Client: The target is a YheE family protein from Bacillaceae.

Target sequence: MISHFTYERLFSNSEIPGWKINFFYKQRPYSGIYHSNGRIEWLLEAPDLENAANIESYIHELMLYHVYE

Starting binder: SPVSVEEIPQFLMDIHRQGGPNGIDAAAQDPGALRKLADLVYRSDLSEDVKEELLDLLNKALSSDDEEERKEAFRAVVREAMRAYRARARAQ

Backbone model:
């Protein structure tokens, strides 16, 4: 379960557009860049292997809702 | 066979997982992807008004000669489909 999800478009006129994302998962903070090709670049620590698939799947769903609002 | 409410969001989610927003824009240029989504919409249990709107937008994406018009139409498909399924999820 992801909480306190925020997103901010990074370089609206850039050749490499993306979103800065921030959230909590199991009370740990995460910060990353969601790229326009769907790759997630982690700015702090990356999720553990046991949590990574769940976190990334939920992020893709959240971004699917937010990008096209 | 019947298409569940979740098959349309899952189709869009798979595109997003593979290529993010660029993948969605690429799908707008792919008649195979557009026809598959149209089939899912047609066979779904969404309301007839929602189906009509989505199918009209998909037909615009299938028929337009302008790449940007196809992207805009498909982005509208994504927006309206996800709004419809979000509303259903809240009602459950």
């Amino acid at each position: 379960m992801i909480s306190h999800f925020t997103y901010e478009r990074l370089f609206s006129n850039s050749e490499i557009p993306g979103w800065k994302i921030n959230f909590f998962y199991k009370q740990r903070p995460y910060s990353g860049i969601y790229h326009s090709n769907g790759r997630i670049e982690w700015l702090l620590e990356a999720p553990d292997l046991e949590n990574a698939a769940n976190i990334e799947s939920y992020i893709h769903e959240l971004m699917l809702y937010h990008v096209y609002e | 066979s019947p298409v569940s409410v979740e098959e349309i969001p899952q189709f869009l989610m798979d595109i997003h997982r593979q290529g993010g927003p660029n993948g969605i824009d690429a799908a707008a240029q792919d008649p195979g992807a557009l026809r598959k989504l149209a089939d899912l919409v047609y066979r779904s249990d969404l309301s007839e008004d929602v189906k009509e709107e989505l199918l009209d937008l998909l037909n615009k994406a299938l028929s337009s000669d302008d790449e940007e018009e196809r992207k805009e139409a498909f982005r509208a498909v994504v927006r309206e489909a996800m709004r419809a399924y979000r509303a259903r999820a809240r009602a459950q």

Consultant: All structures and outcomes here are computed rather than measured, so any statement about binding is a prediction from the score of a modelled interface.

Client: What does the first step, G20->A/R83->Q in the binder, do?

Consultant: It is predicted to diminish binding, so the starting design stays. Binder G20 sits in a loop grazing target Y34 and S36 to G38, while R83, in helix 5, grazes target E69. The variant has no reliable placement on the target. The loop may need glycine's small size or flexibility, but either replacement could be responsible.

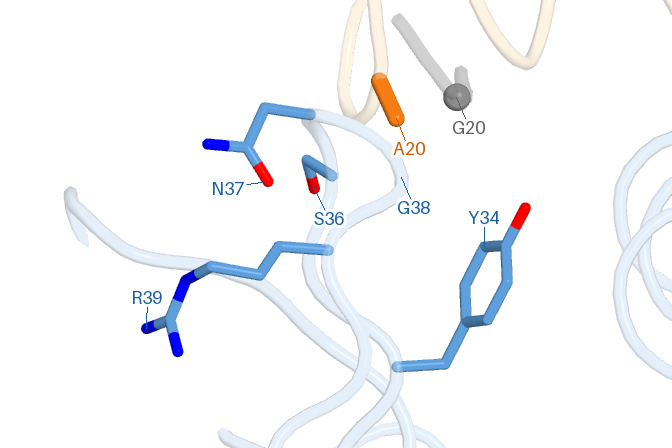
G20->A is overlaid on the earlier pose near target Y34 and S36 to R39, with the old side chain gray, the new one orange and target residues blue. Only one of the repeated predictions is pictured each time, with dashes for its possible hydrogen bonds; the text follows the consensus of the predictions, so the two can differ.

Client: And G20->L/N22->L?

Consultant: Predicted affinity is lower, again without a trustworthy pose. Binder N22, in helix 2, rests against target S36 and N37 and makes a backbone hydrogen bond with S36. Two leucines may be too bulky and greasy for this polar loop.

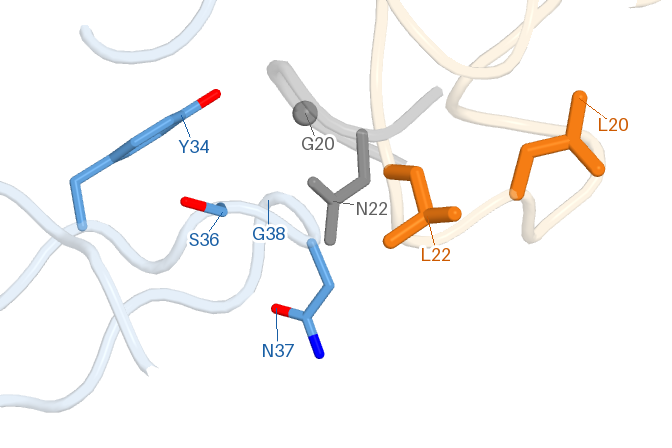
G20->L/N22->L is overlaid on the earlier pose beside target Y34, S36, N37 and G38.

Client: What about P9->K/N22->D/A33->V?

Consultant: This is superior by the score and becomes the best design so far. In binder helix 1, P9 only brushes target L64, whereas K9 forms a salt bridge with target E61. Binder D22 keeps the asparagine's contacts and adds a hydrogen bond to target S36. Position 33, in helix 3, has no lasting target contact either way. The new polar interactions plausibly explain the gain, though their shares are unknown.

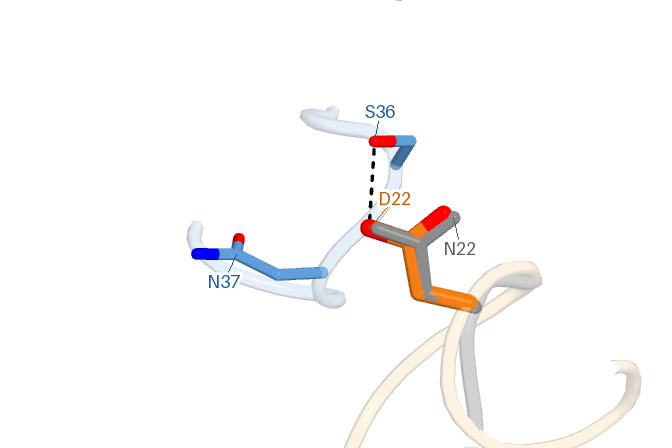
N22->D is shown with target S36 and N37.

Client: Building on that, how does K9->I/L12->M/M13->L fare?

Consultant: It is inferior by the score and is dropped. In binder helix 1, I9 cannot form the salt bridge to target E61, and M12 loses a light touch on target L64. L13 still meets target E61 and L64 but lacks methionine's contact with H60. Binder M82 also leaves L64. The lost charge pair is one suspect among several.

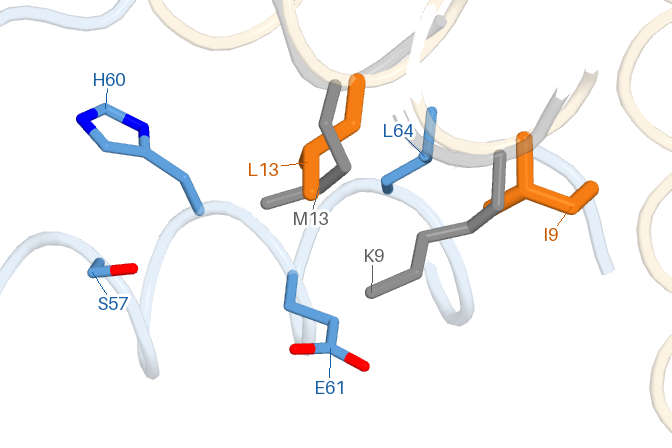
M13->L and K9->I are shown with target S57, H60, E61 and L64.

Client: What happens with M13->L/P21->V?

Consultant: The pair is predicted to boost binding, and both are carried forward. Binder L13 now lies against target H60 and E61, though not L64. In helix 2, binder P21 leans on target W19, S36 and V67; V21 keeps W19 and gains a backbone hydrogen bond with S36, perhaps because valine has the backbone NH that proline lacks. Binder H16 also gains packing and a hydrogen bond with target Y68. Evidently L13 can be accommodated, although neither replacement is isolated.

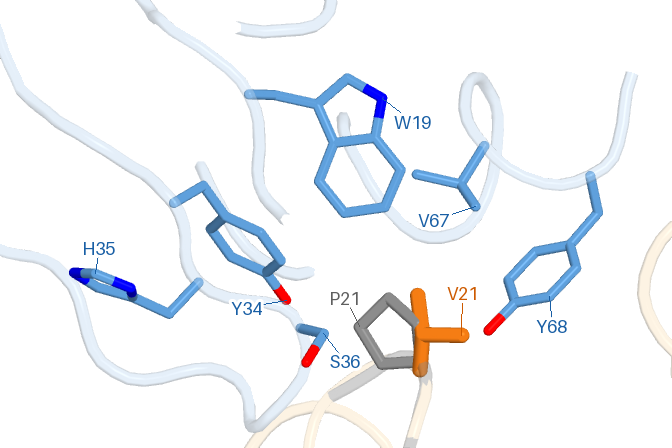
P21->V is shown with target W19, Y34, H35, S36, V67 and Y68.

Client: And K9->L/G19->S/R83->K?

Consultant: Predicted affinity is much lower, so none is kept. Binder L9 trades the salt bridge for glancing contact with target E61 and L64, and binder L12 comes away from L64. S19 skims the target's S36 to G38 loop as glycine does, and K83 loses a faint contact with target E69. Both steps that remove K9 lose, suggesting its charge matters, though both include other changes.

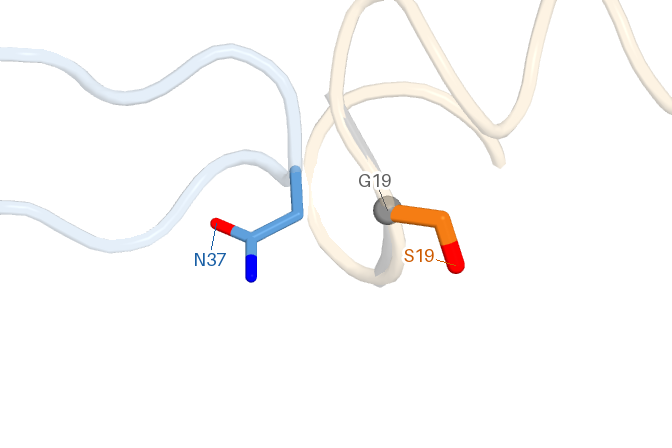
G19->S is shown beside target N37.

Client: How about H16->I/G20->T/V21->F?

Consultant: That is far inferior by the score, with no dependable pose. In the best design so far, binder H16, in helix 1, hydrogen-bonds to target Y34 and Y68 and lies against them and L64. Binder G20 and V21 make backbone hydrogen bonds with target N37 and S36, respectively. Removing a ring while enlarging both loop-facing residues may spoil the fit, but there are no reliable new contacts to check.

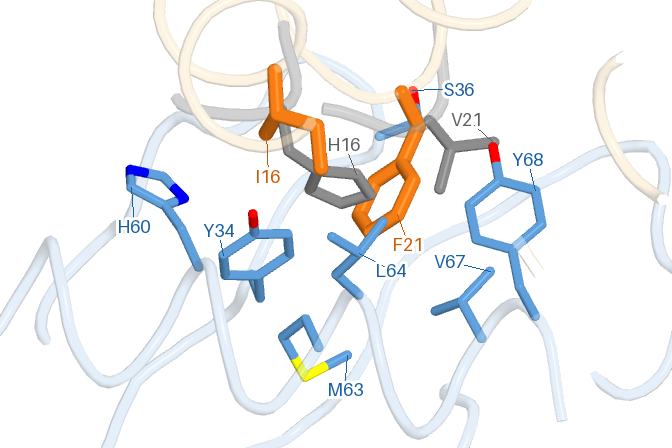
V21->F and H16->I are shown with target Y34, S36, H60, M63, L64, V67 and Y68.

Client: What does H16->Y do alone?

Consultant: It is predicted to diminish binding, so histidine stays. Binder Y16 contacts target Y34, M63, L64 and Y68, but both of histidine's hydrogen bonds vanish, as does binder L12's contact with L64. Tyrosine may be placing its hydroxyl in a largely hydrophobic patch without a partner.

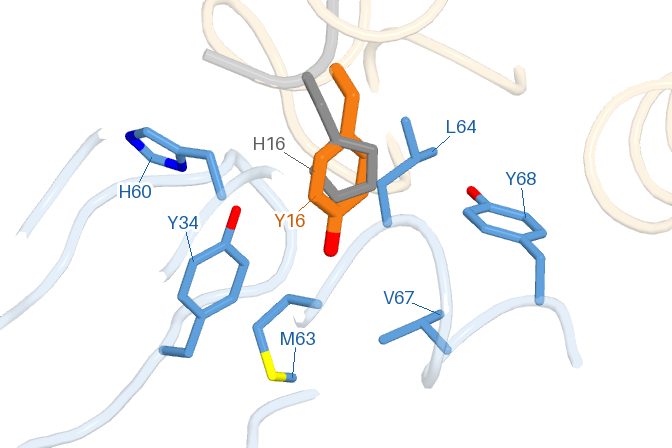
H16->Y is shown with target Y34, H60, M63, L64, V67 and Y68.

Client: And D22->P/G23->A/R75->K?

Consultant: Predicted affinity is lower, and these are set aside. Binder P22 still touches target N37 but loses all of aspartate's hydrogen bonds to S36 and N37. A23 makes no lasting contact, and K75, in helix 5, meets target Y68 as arginine does. Binder V21 shifts from target W19 to S36 and Y68, while binder H16 and L12 lose packing on Y34 and L64, respectively. Proline, unable to donate hydrogen bonds, is the likeliest cause.

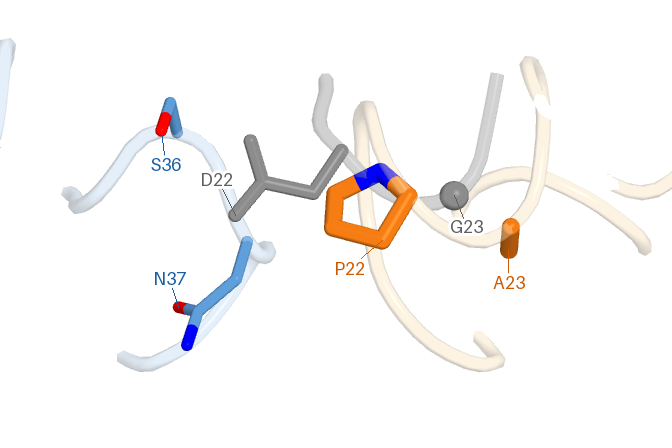
D22->P/G23->A is shown with target S36 and N37.

Client: What about H16->F?

Consultant: It is superior by the score, giving a new best design so far. Binder F16 gives up histidine's hydrogen bonds, keeps target Y34, L64 and Y68, and adds H60 and M63. Binder L12 loses L64 here too. Since phenylalanine shares those losses with tyrosine, the likely lesson is that this patch rewards a nonpolar ring and tolerates the extra hydroxyl poorly.

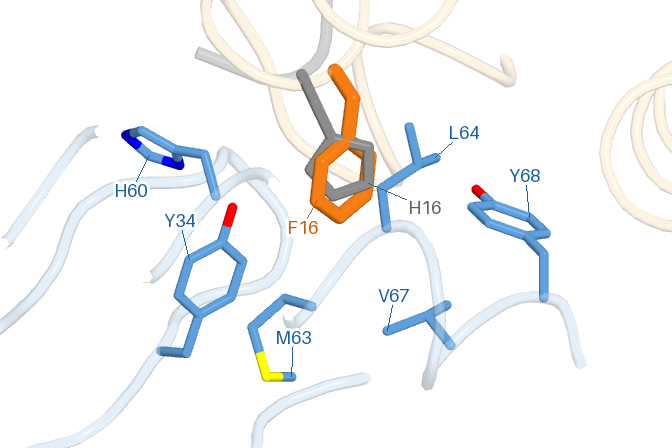
H16->F is shown with target Y34, H60, M63, L64, V67 and Y68.

Client: How does R79->K compare?

Consultant: Predicted affinity is about the same, so arginine stays. In binder helix 5, either long, positive side chain lies against target Y68 and E69.

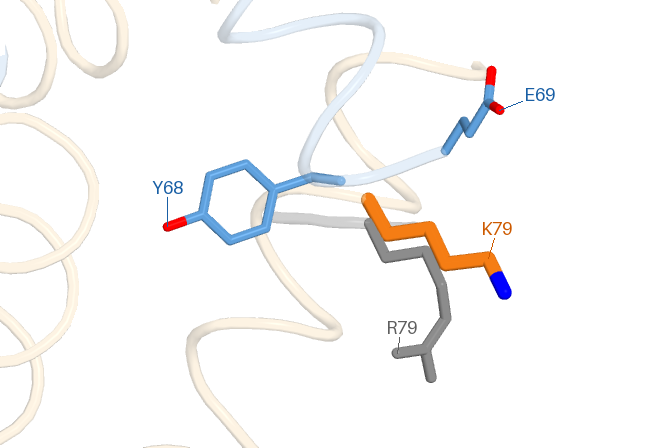
R79->K is shown with target Y68 and E69.

Client: And L13->R/F16->W/G20->Y?

Consultant: These are predicted to diminish binding sharply and are discarded. Binder R13 gains a salt bridge with target E61 but leaves H60. W16 keeps most of phenylalanine's neighbours and hydrogen-bonds to the target H60 backbone. Y20 presses on target N37, G38 and H60, losing glycine's backbone bond to N37. The pose shifts, and binder V21 and D22 lose packing on target P17 and N37, respectively. The added bulk probably displaces the binder, outweighing the new bonds.

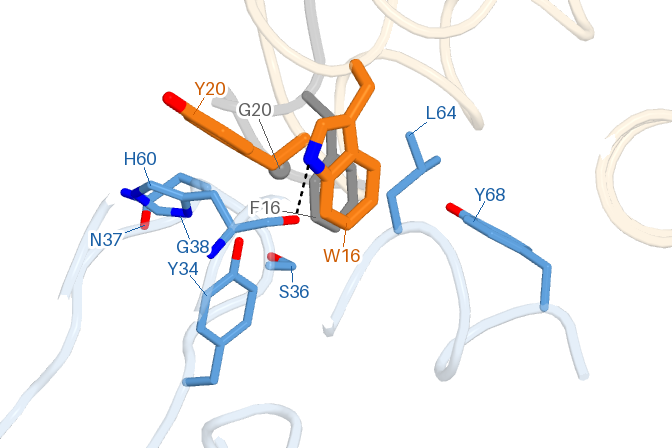
F16->W/G20->Y is shown with target Y34, S36, N37, G38, H60, L64 and Y68.

Client: What comes of V21->T/M82->L/R86->M?

Consultant: They are roughly level by the score and are not adopted. Binder T21 keeps target W19 and the backbone bond to S36, losing P17 but adding another hydrogen bond to the S36 backbone. In helix 5, L82 covers target L64 and Y65 as methionine does, and M86 settles on Y65, which arginine only brushes. Small gains and losses may cancel.

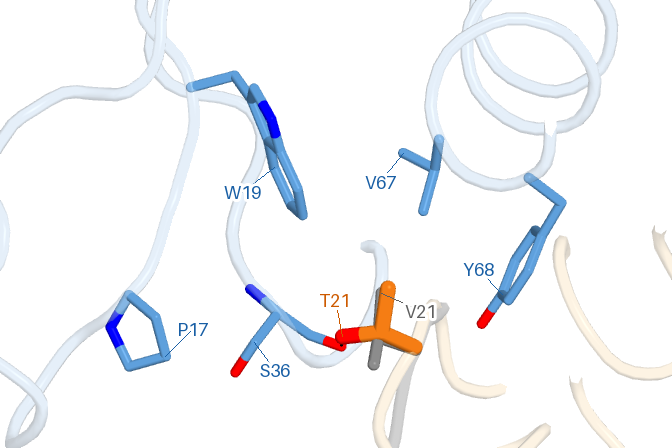
V21->T is shown with target P17, W19, S36, V67 and Y68.

Client: And E7->D?

Consultant: Predicted binding is essentially unchanged, so E7 remains. This position in binder helix 1 has no persistent target contact with either acid.

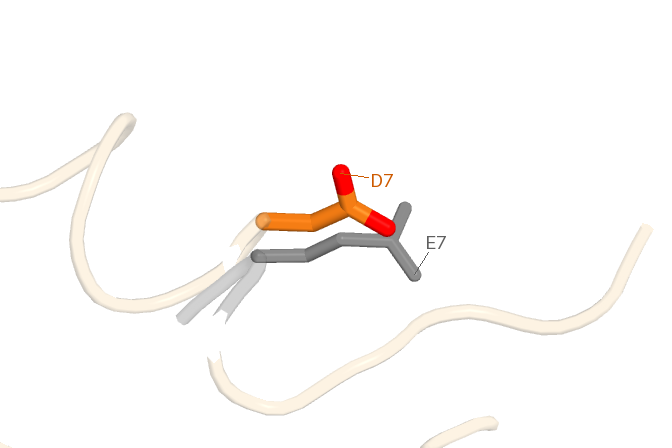
E7->D is shown, with no target residue near enough to draw.

Client: What about K36->E in the binder?

Consultant: The score hardly moves, and K36 stays. Neither charge at this helix 3 position engages the target. Binder V21 loses target P17, which the replacement's own contacts don't explain.

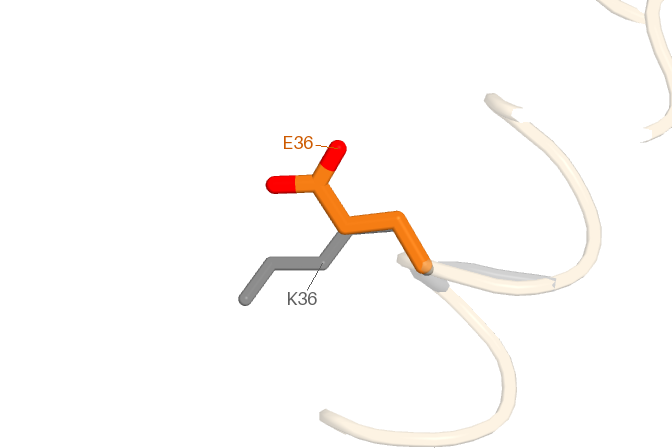
K36->E is shown, with no target residue within drawing range.

Client: And K71->I/R79->K?

Consultant: Predicted affinity is again similar, so neither is kept. In binder helix 5, position 71 has no regular target contact before or after, and K79 preserves the contacts with target Y68 and E69.

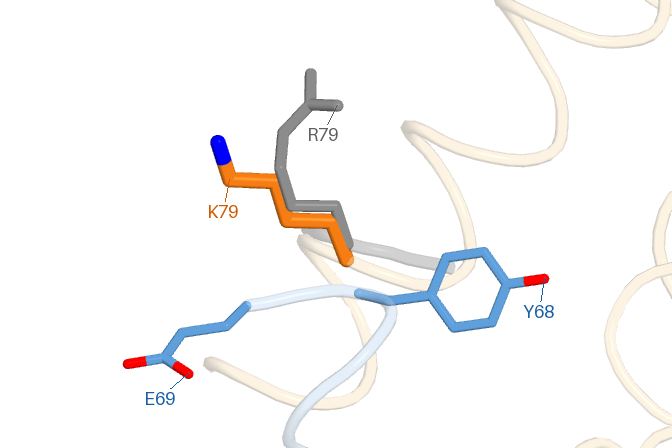
R79->K is shown beside target Y68 and E69.

Client: Which design is best overall?

Consultant: The one carrying P9->K/M13->L/H16->F/P21->V/N22->D/A33->V. It is far superior to the start by the score, with a confidently predicted interface.

Final binder: SPVSVEEIKQFLLDIFRQGGVDGIDAAAQDPGVLRKLADLVYRSDLSEDVKEELLDLLNKALSSDDEEERKEAFRAVVREAMRAYRARARAQ

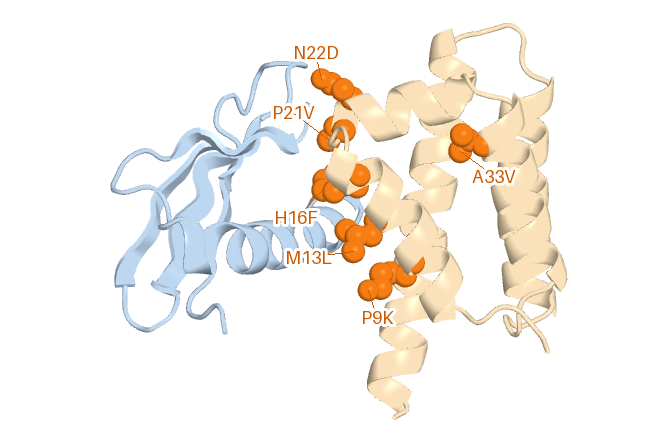
The whole final complex shows the target in pale blue and the binder in pale orange, with side chains that differ from the start as orange spheres.

Client: So what does this target want from a binder?

Consultant: The predictions favor phenylalanine at binder position 16, among target Y34, H60, M63, L64 and Y68, with a hydrophobic residue at 13 and a lysine at 9 pairing with target E61. Along the target's S36 and N37 loop, they favor glycine at 20, a compact valine or threonine at 21 against target W19, and a hydrogen-bonding aspartate at 22. Binder I24, R75, V78, R79, M82 and Y85 cover target L64, Y65, Y68 and E69, where the conservative replacements at 79 and 82 appear tolerated.

They disfavor tyrosine at 16. Designs with a larger residue at 20, a nonpolar one at 9, or leucine or proline at 22 also lose, although those replacements always come with others. Changes confined to positions away from the target offer no predicted gain.